# Fitting a minibinder to a hemerythrin-like protein

A methionine lies on a helical face of our target, offering a long, flexible, oily side chain to any partner. The target is a hemerythrin-like metal-binding protein from Pseudomonadota, and the partner is a 64-residue minibinder with two helices.

Target sequence: MLIHWGQRFETGITEIDREHRHLVDLTNSLSASLEKPEPHILQSVFMQLAGYICHHLVSEETLAAHHRVDAALQQRLQQEHQAFVAEIGRLQKKMESDPVHTAQALQACLTDFINHHVLVTDFELAAALPKEHPQRHHEASEAEHRVRTLHGVGGKS

Starting binder: MKLISPEELQKMMEEGMEEYEKRMAEAESEEEAEEAREKFKTFMEAIKLYRKLRYEYLKKQLKR

Here is the predicted structure of the unmutated complex.
Amino acid sequence: MLIHWGQRFETGITEIDREHRHLVDLTNSLSASLEKPEPHILQSVFMQLAGYICHHLVSEETLAAHHRVDAALQQRLQQEHQAFVAEIGRLQKKMESDPVHTAQALQACLTDFINHHVLVTDFELAAALPKEHPQRHHEASEAEHRVRTLHGVGGKS
Amino acid sequence: MKLISPEELQKMMEEGMEEYEKRMAEAESEEEAEEAREKFKTFMEAIKLYRKLRYEYLKKQLKR
């Protein structure tokens, strides 16, 4: 089934929301291909997922560590990320020998990740982060960070 | 389909290594050090998966 993007997906953190939108679009693209799952289409989906994982894991875990988010939440992020990476790797190994089953299992895996990680754990993460500016940059907040010489460590570069 | 460029992938790896080194230097317990290792291990597994898929994709392009 197609996933409709809407405000329920918006954590208020621009980078994370962009990455989540990419995952939703990729999941919908896979769902549209389930009727005729070709190996090279699956290969493209897996490659884009691997790229998504590389960016997403760094983004979330860096934010959580930088803001000293609760250790239990950081462990949950890591465990959920590890499980997702492992499942994607396992499914990728089957894509050439059984593309129909692999496409179905991948779609279920992505839907589960969206429902249990994206919409739950990542929202808990977002709620634990400081509210910088939801969608409008406020110059006062950025000036405040620069006064502390913490504006992305750019003061030392 | 858009591929992560070699330059972009290298930058991602360097940023991941720097984050890992920072977490290890800041670790005050074996538990914190172990968490940093597990995060880095998962990140490297993702990088390896992407490299494998990219290599296989490019190899198919060259057969033409």

All structures and binding outcomes here are predictions, with no affinity measurements behind them. Every mutation is in the binder, and each mutant is compared with its parent, the best design up to that point.

## Around the target's methionine and Q78

Problem: Binder I4 rests on target G51, L53 lies against target F46, M47 and Q92, and E56 grazes target Q43 and Q92. What do I4M, L53F and E56M do?

Solution: They are predicted to impair binding severely, so the parent stays. No reliable pose emerges to show which mutation is responsible.

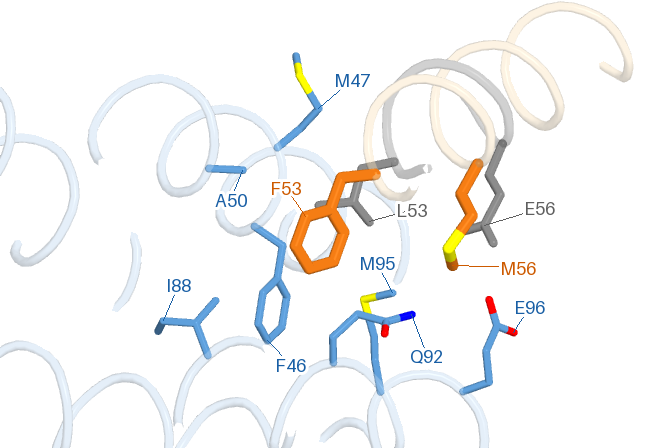
L53F and E56M near target F46, M47 and Q92, with old side chains gray, new ones orange and target residues blue. Each close-up shows one of several predicted models, with close polar atoms joined by dashes; only those that persist from model to model count as bonds in the text.

Problem: Binder M1 and L3 touch target M47, while T42 hydrogen-bonds to target Q78 and contacts Q82 and V85. How do M1L, L3V and T42V fare?

Solution: This mutant ranks far worse and is dropped. Its placement is too uncertain for contacts to explain why.

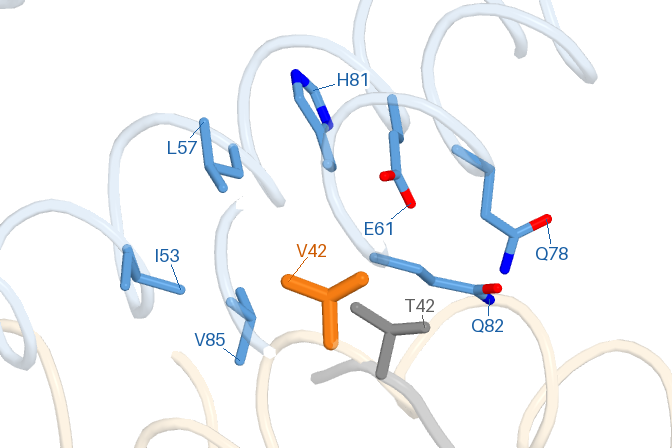
T42V near target Q78, Q82 and V85.

Problem: Binder P6 has no lasting contact, and K39 lies along target E61 and Q78, hydrogen-bonding to Q74. What follows from P6D and K39T?

Solution: The pair is expected to enhance affinity and becomes the parent. D6 stays off the interface, while T39 hydrogen-bonds to target E61 and Q78. A short hydroxyl side chain may suit this polar patch, though D6 could contribute indirectly.

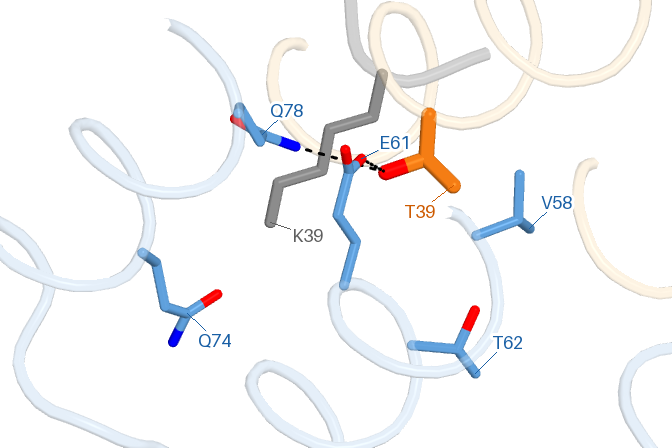
K39T beside target E61, Q74 and Q78.

Problem: Binder E35 touches target Q78 and shares a backbone hydrogen bond with it. What about E35S alone?

Solution: Binding is predicted to improve, and S35 is kept. The backbone bond survives, joined by side-chain hydrogen bonding to the same glutamine. Serine probably holds its hydroxyl at a convenient distance from that amide.

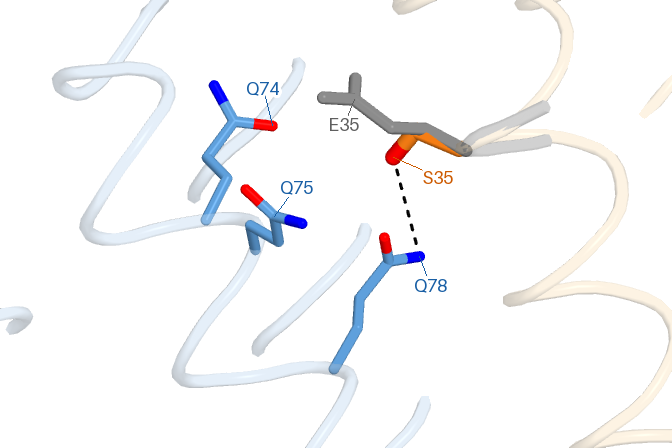
E35S beside target Q75 and Q78.

## Along the binder's second helix

Problem: Binder E38 hydrogen-bonds to target Q82, F43 covers target C54 and V58, and Y50 meets target M47 and A50. How does the combination of E38Y, F43L and Y50D rank?

Solution: Far worse, leaving the parent in place. No dependable pose is found. Aspartate against a nonpolar patch is a plausible cost, but it is not tested alone.

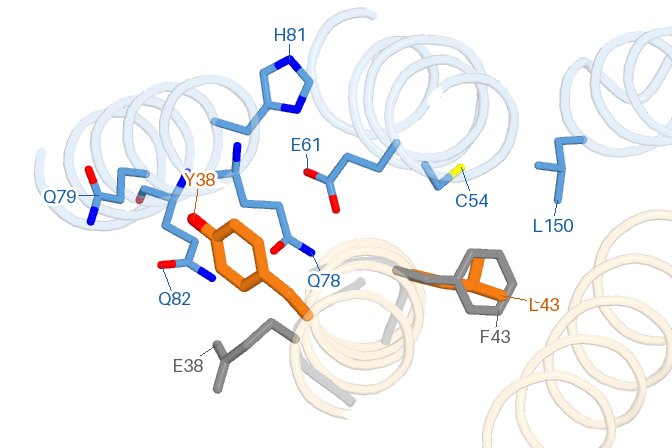
F43L and E38Y laid onto the earlier design's pose, near target C54 and Q82.

Problem: Binder E15 has no persistent contact, K52 hydrogen-bonds to target Q92, and K60 forms a salt bridge with target E96. What happens with E15K, K52P and K60R?

Solution: Affinity is expected to fall sharply, and the mutant is discarded. The binder shifts, K15 brushes target H55, and neither P52 nor R60 holds a contact. Proline lacks the backbone NH that a helix relies on, making it a likely suspect.

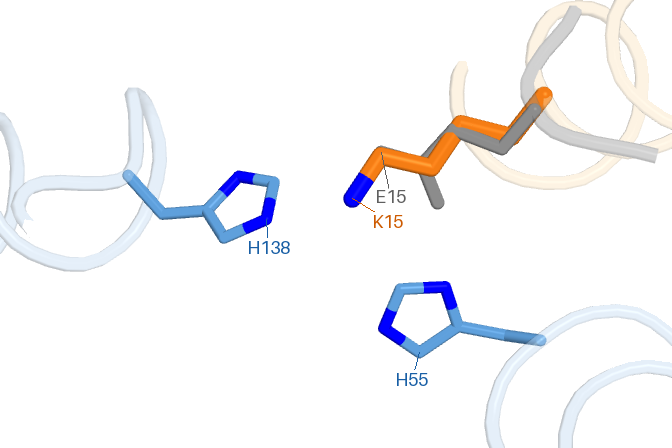
E15K near target H55 and H138, with the old binder laid onto the new pose.

Problem: Binder E38 still bonds to target Q82, while T42 now only skims target I53, V58, Q82 and V85. What do E38K and T42L bring?

Solution: The mutant ranks better and takes over as parent. K38 leans on target Q78, L42 nestles against target I53, H81 and V85, and binder E28 gains a salt bridge to target R68. Leucine plausibly fills a hollow beyond threonine's reach, although the two mutations share the credit.

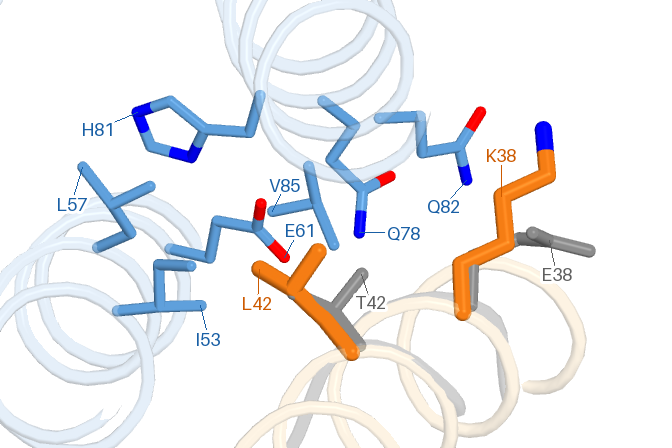
T42L and E38K near target I53, Q78, H81 and V85.

## Toward the target's Q92 and E96

Problem: Binder L53 contacts target F46, M47 and Q92, with a backbone hydrogen bond to Q43, and K60 pairs with target E96. What is the effect of L53K and K60Q?

Solution: They are expected to reduce affinity and are not kept. In an altered pose, K53 touches target P39, H40 and Q43 and takes over the E96 salt bridge, while Q60 has no stable partner. The charged lysine may be a poor match for the oily patch it leaves.

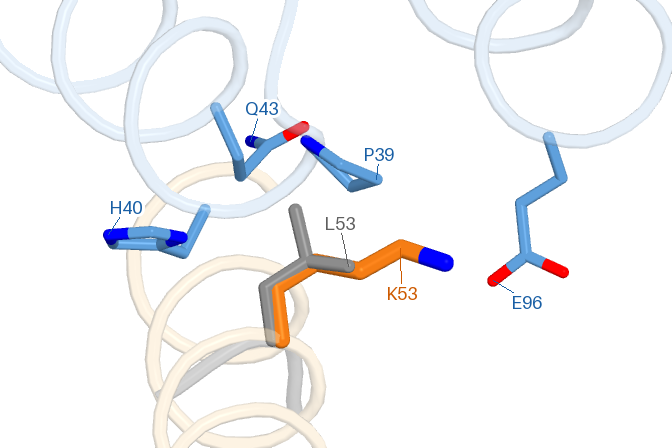
L53K near target P39, H40, Q43 and E96, with the old binder laid onto the new pose.

Problem: Binder L49 touches target A50 and Q92, Y50 touches target M47 and A50, and L53 sits against target F46 and M47. Where do L49F, Y50E and L53I lead?

Solution: To a much worse ranking, so the parent stands. The binder repositions, with F49 on target Q92, K93 and M95, E50 on target Q43, and I53 on target Q43 and M95. None touches target M47, perhaps because an acid at binder position 50 disfavors that surface.

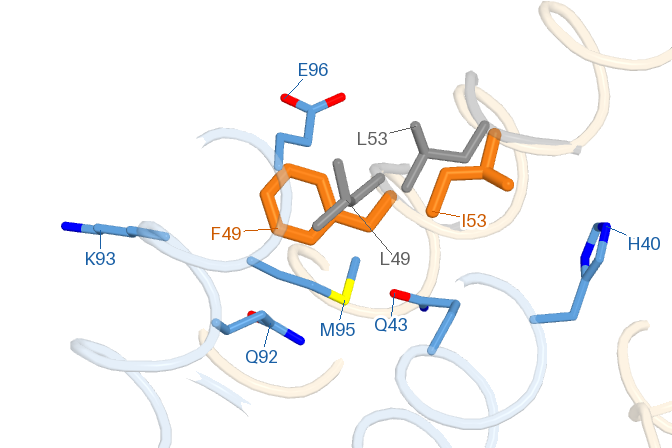
L53I and L49F near target Q43, Q92 and M95, with the old binder laid onto the new pose.

## The middle of the interface

Problem: Binder K11 makes no regular contact, I47 meets target C54, and Y50 lies over target M47 and A50. What changes with K11I, I47Y and Y50V?

Solution: Predicted binding is about the same, and the parent is retained. I11 remains unengaged, Y47 only grazes target C54, and V50 keeps the tyrosine's partners. This suggests that nonpolar contact matters more there than an aromatic ring.

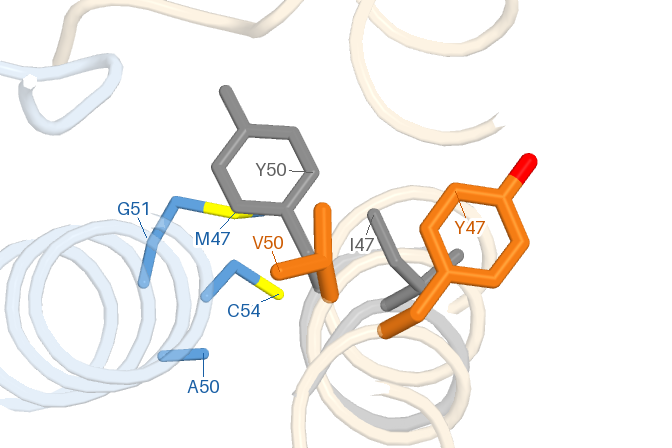
Y50V and I47Y beside target M47, A50 and C54.

Problem: Binder F43 covers target C54 and V58, and L53 contacts target Q43, F46, M47 and Q92. How do F43L and L53A perform?

Solution: Together they are predicted to improve binding, giving a new parent. L43 keeps target V58, and A53 keeps target F46 and M47. Binder L42 also reaches target V58, and L49 gains a backbone hydrogen bond with target Q92. Less bulk may let the helix settle. Evidently F43L can be tolerated, despite its earlier appearance in a poorly ranked mutant.

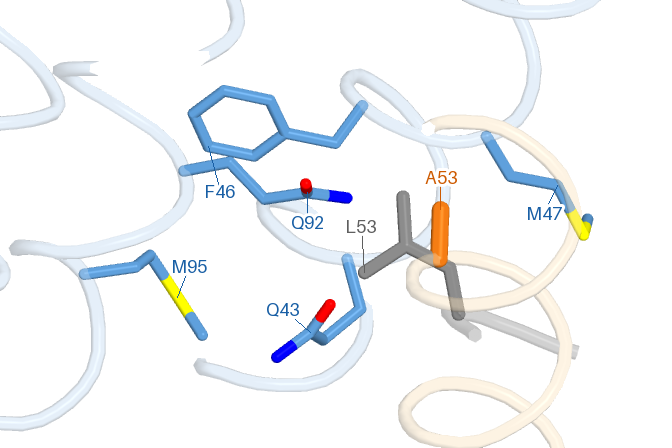
L53A beside target F46, M47 and Q92.

Problem: Binder L42 sits among target L57, V58, H81 and V85, and A46 faces target I53 and C54. What comes of L42E and A46R?

Solution: A large loss of affinity is expected, and both are dropped. There is no trustworthy pose to inspect, but burying charges in these mostly nonpolar spots is probably costly.

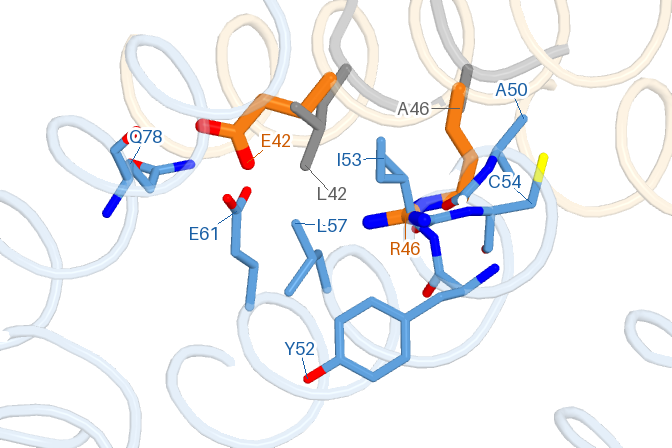
L42E and A46R laid onto the earlier design's pose, near target I53, C54 and L57.

## The rim and its neighbors

Problem: Binder E56 touches target Q43 and lies near the like charge of target E96. What does E56K do?

Solution: The ranking is essentially unchanged, so E56 stays. K56 also touches target Q43 and forms no salt bridge. The apparent repulsion seems to matter little, possibly because water screens it.

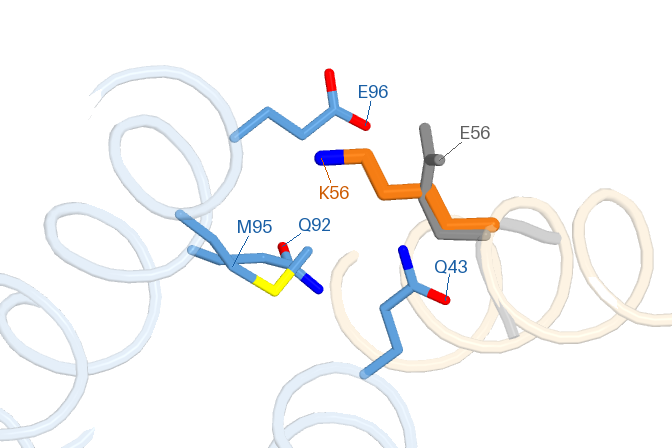
E56K near target Q43 and E96.

Problem: Binder L43 rests on target V58, and L49 shares a backbone hydrogen bond with target Q92. How do L43Q and L49N compare?

Solution: They are predicted to impair binding and are set aside. Q43 of the binder still meets target V58, but N49 merely brushes target A50 and Q92, without the bond. Polar amides may suit these surfaces less well, and asparagine is also a weaker helix former.

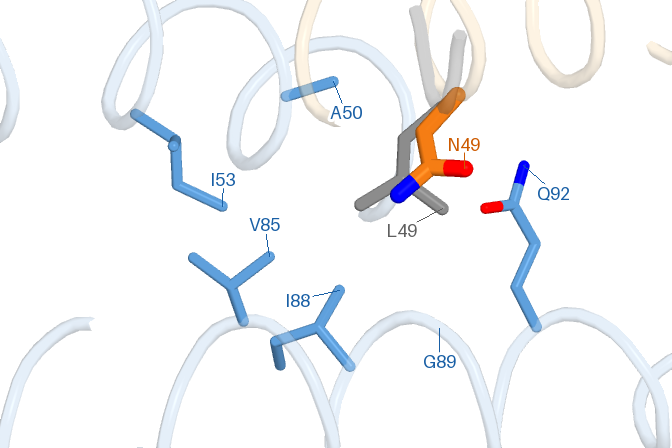
L49N near target A50 and Q92.

Problem: Binder L3 touches target M47, A46 contacts target I53 and C54, and K60 now rests on target P39. What results from L3I, A46G and K60E?

Solution: This mutant ranks better and becomes the parent. I3 keeps target M47, G46 makes only faint contact, and E60 touches target H40 as well as P39. Glutamate may suit the histidine, or glycine may allow a closer approach, but the effects cannot be separated.

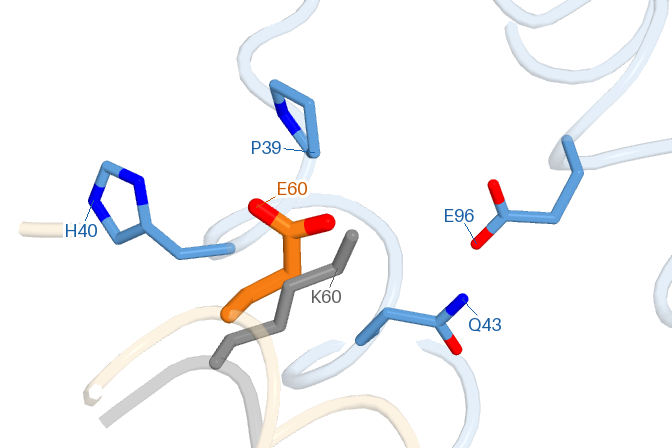
K60E near target P39 and H40.

Problem: Binder E19 leans on target T62, and I47 has only slight contact with target C54. What do E19V and I47M change?

Solution: Expected affinity hardly moves, and neither is adopted. The binder's new M47 sits more fully on target C54, while V19 loosens from target T62. Small gains and losses may cancel.

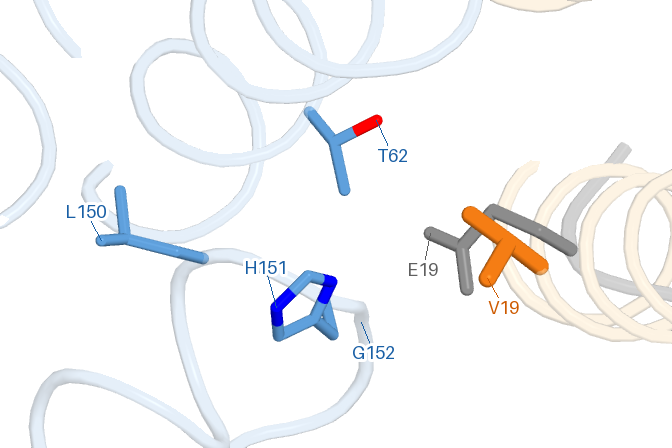
E19V near target T62 and L150.

## What this target wants

The best design carries L3I, P6D, E35S, E38K, K39T, T42L, F43L, A46G, L53A and K60E. It ranks far better than the start and has a confidently predicted interface.

Final binder: MKIISDEELQKMMEEGMEEYEKRMAEAESEEEAESARKTFKLLMEGIKLYRKARYEYLKEQLKR

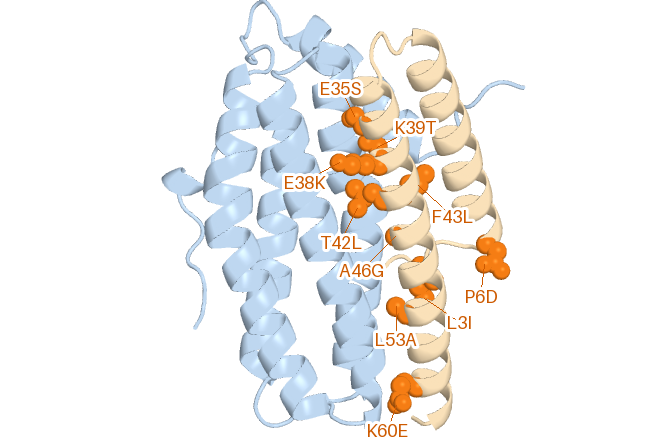
The final complex, with the target pale blue, the binder pale orange and side chains that differ from the start as orange spheres.

The predictions favor nonpolar cover for target M47, supplied by binder M1, I3, Y50, A53 and Y57. A second nonpolar patch, spanning target I53, C54, L57, V58 and V85, suits leucines at binder positions 42 and 43. Small residues appear to fit at binder positions 46 and 53, and keeping L49 near target Q92 looks prudent.

Around target Q78 and E61, the predictions favor short hydroxyl side chains at binder positions 35 and 39. Only the serine's benefit is shown in isolation.

They argue against charges at binder positions 42, 46, 50 and 53, polar amides at 43 and 49, and proline within the contact helix, though each warning comes from combined mutations. Reversing the charge at binder position 56 offers no predicted gain.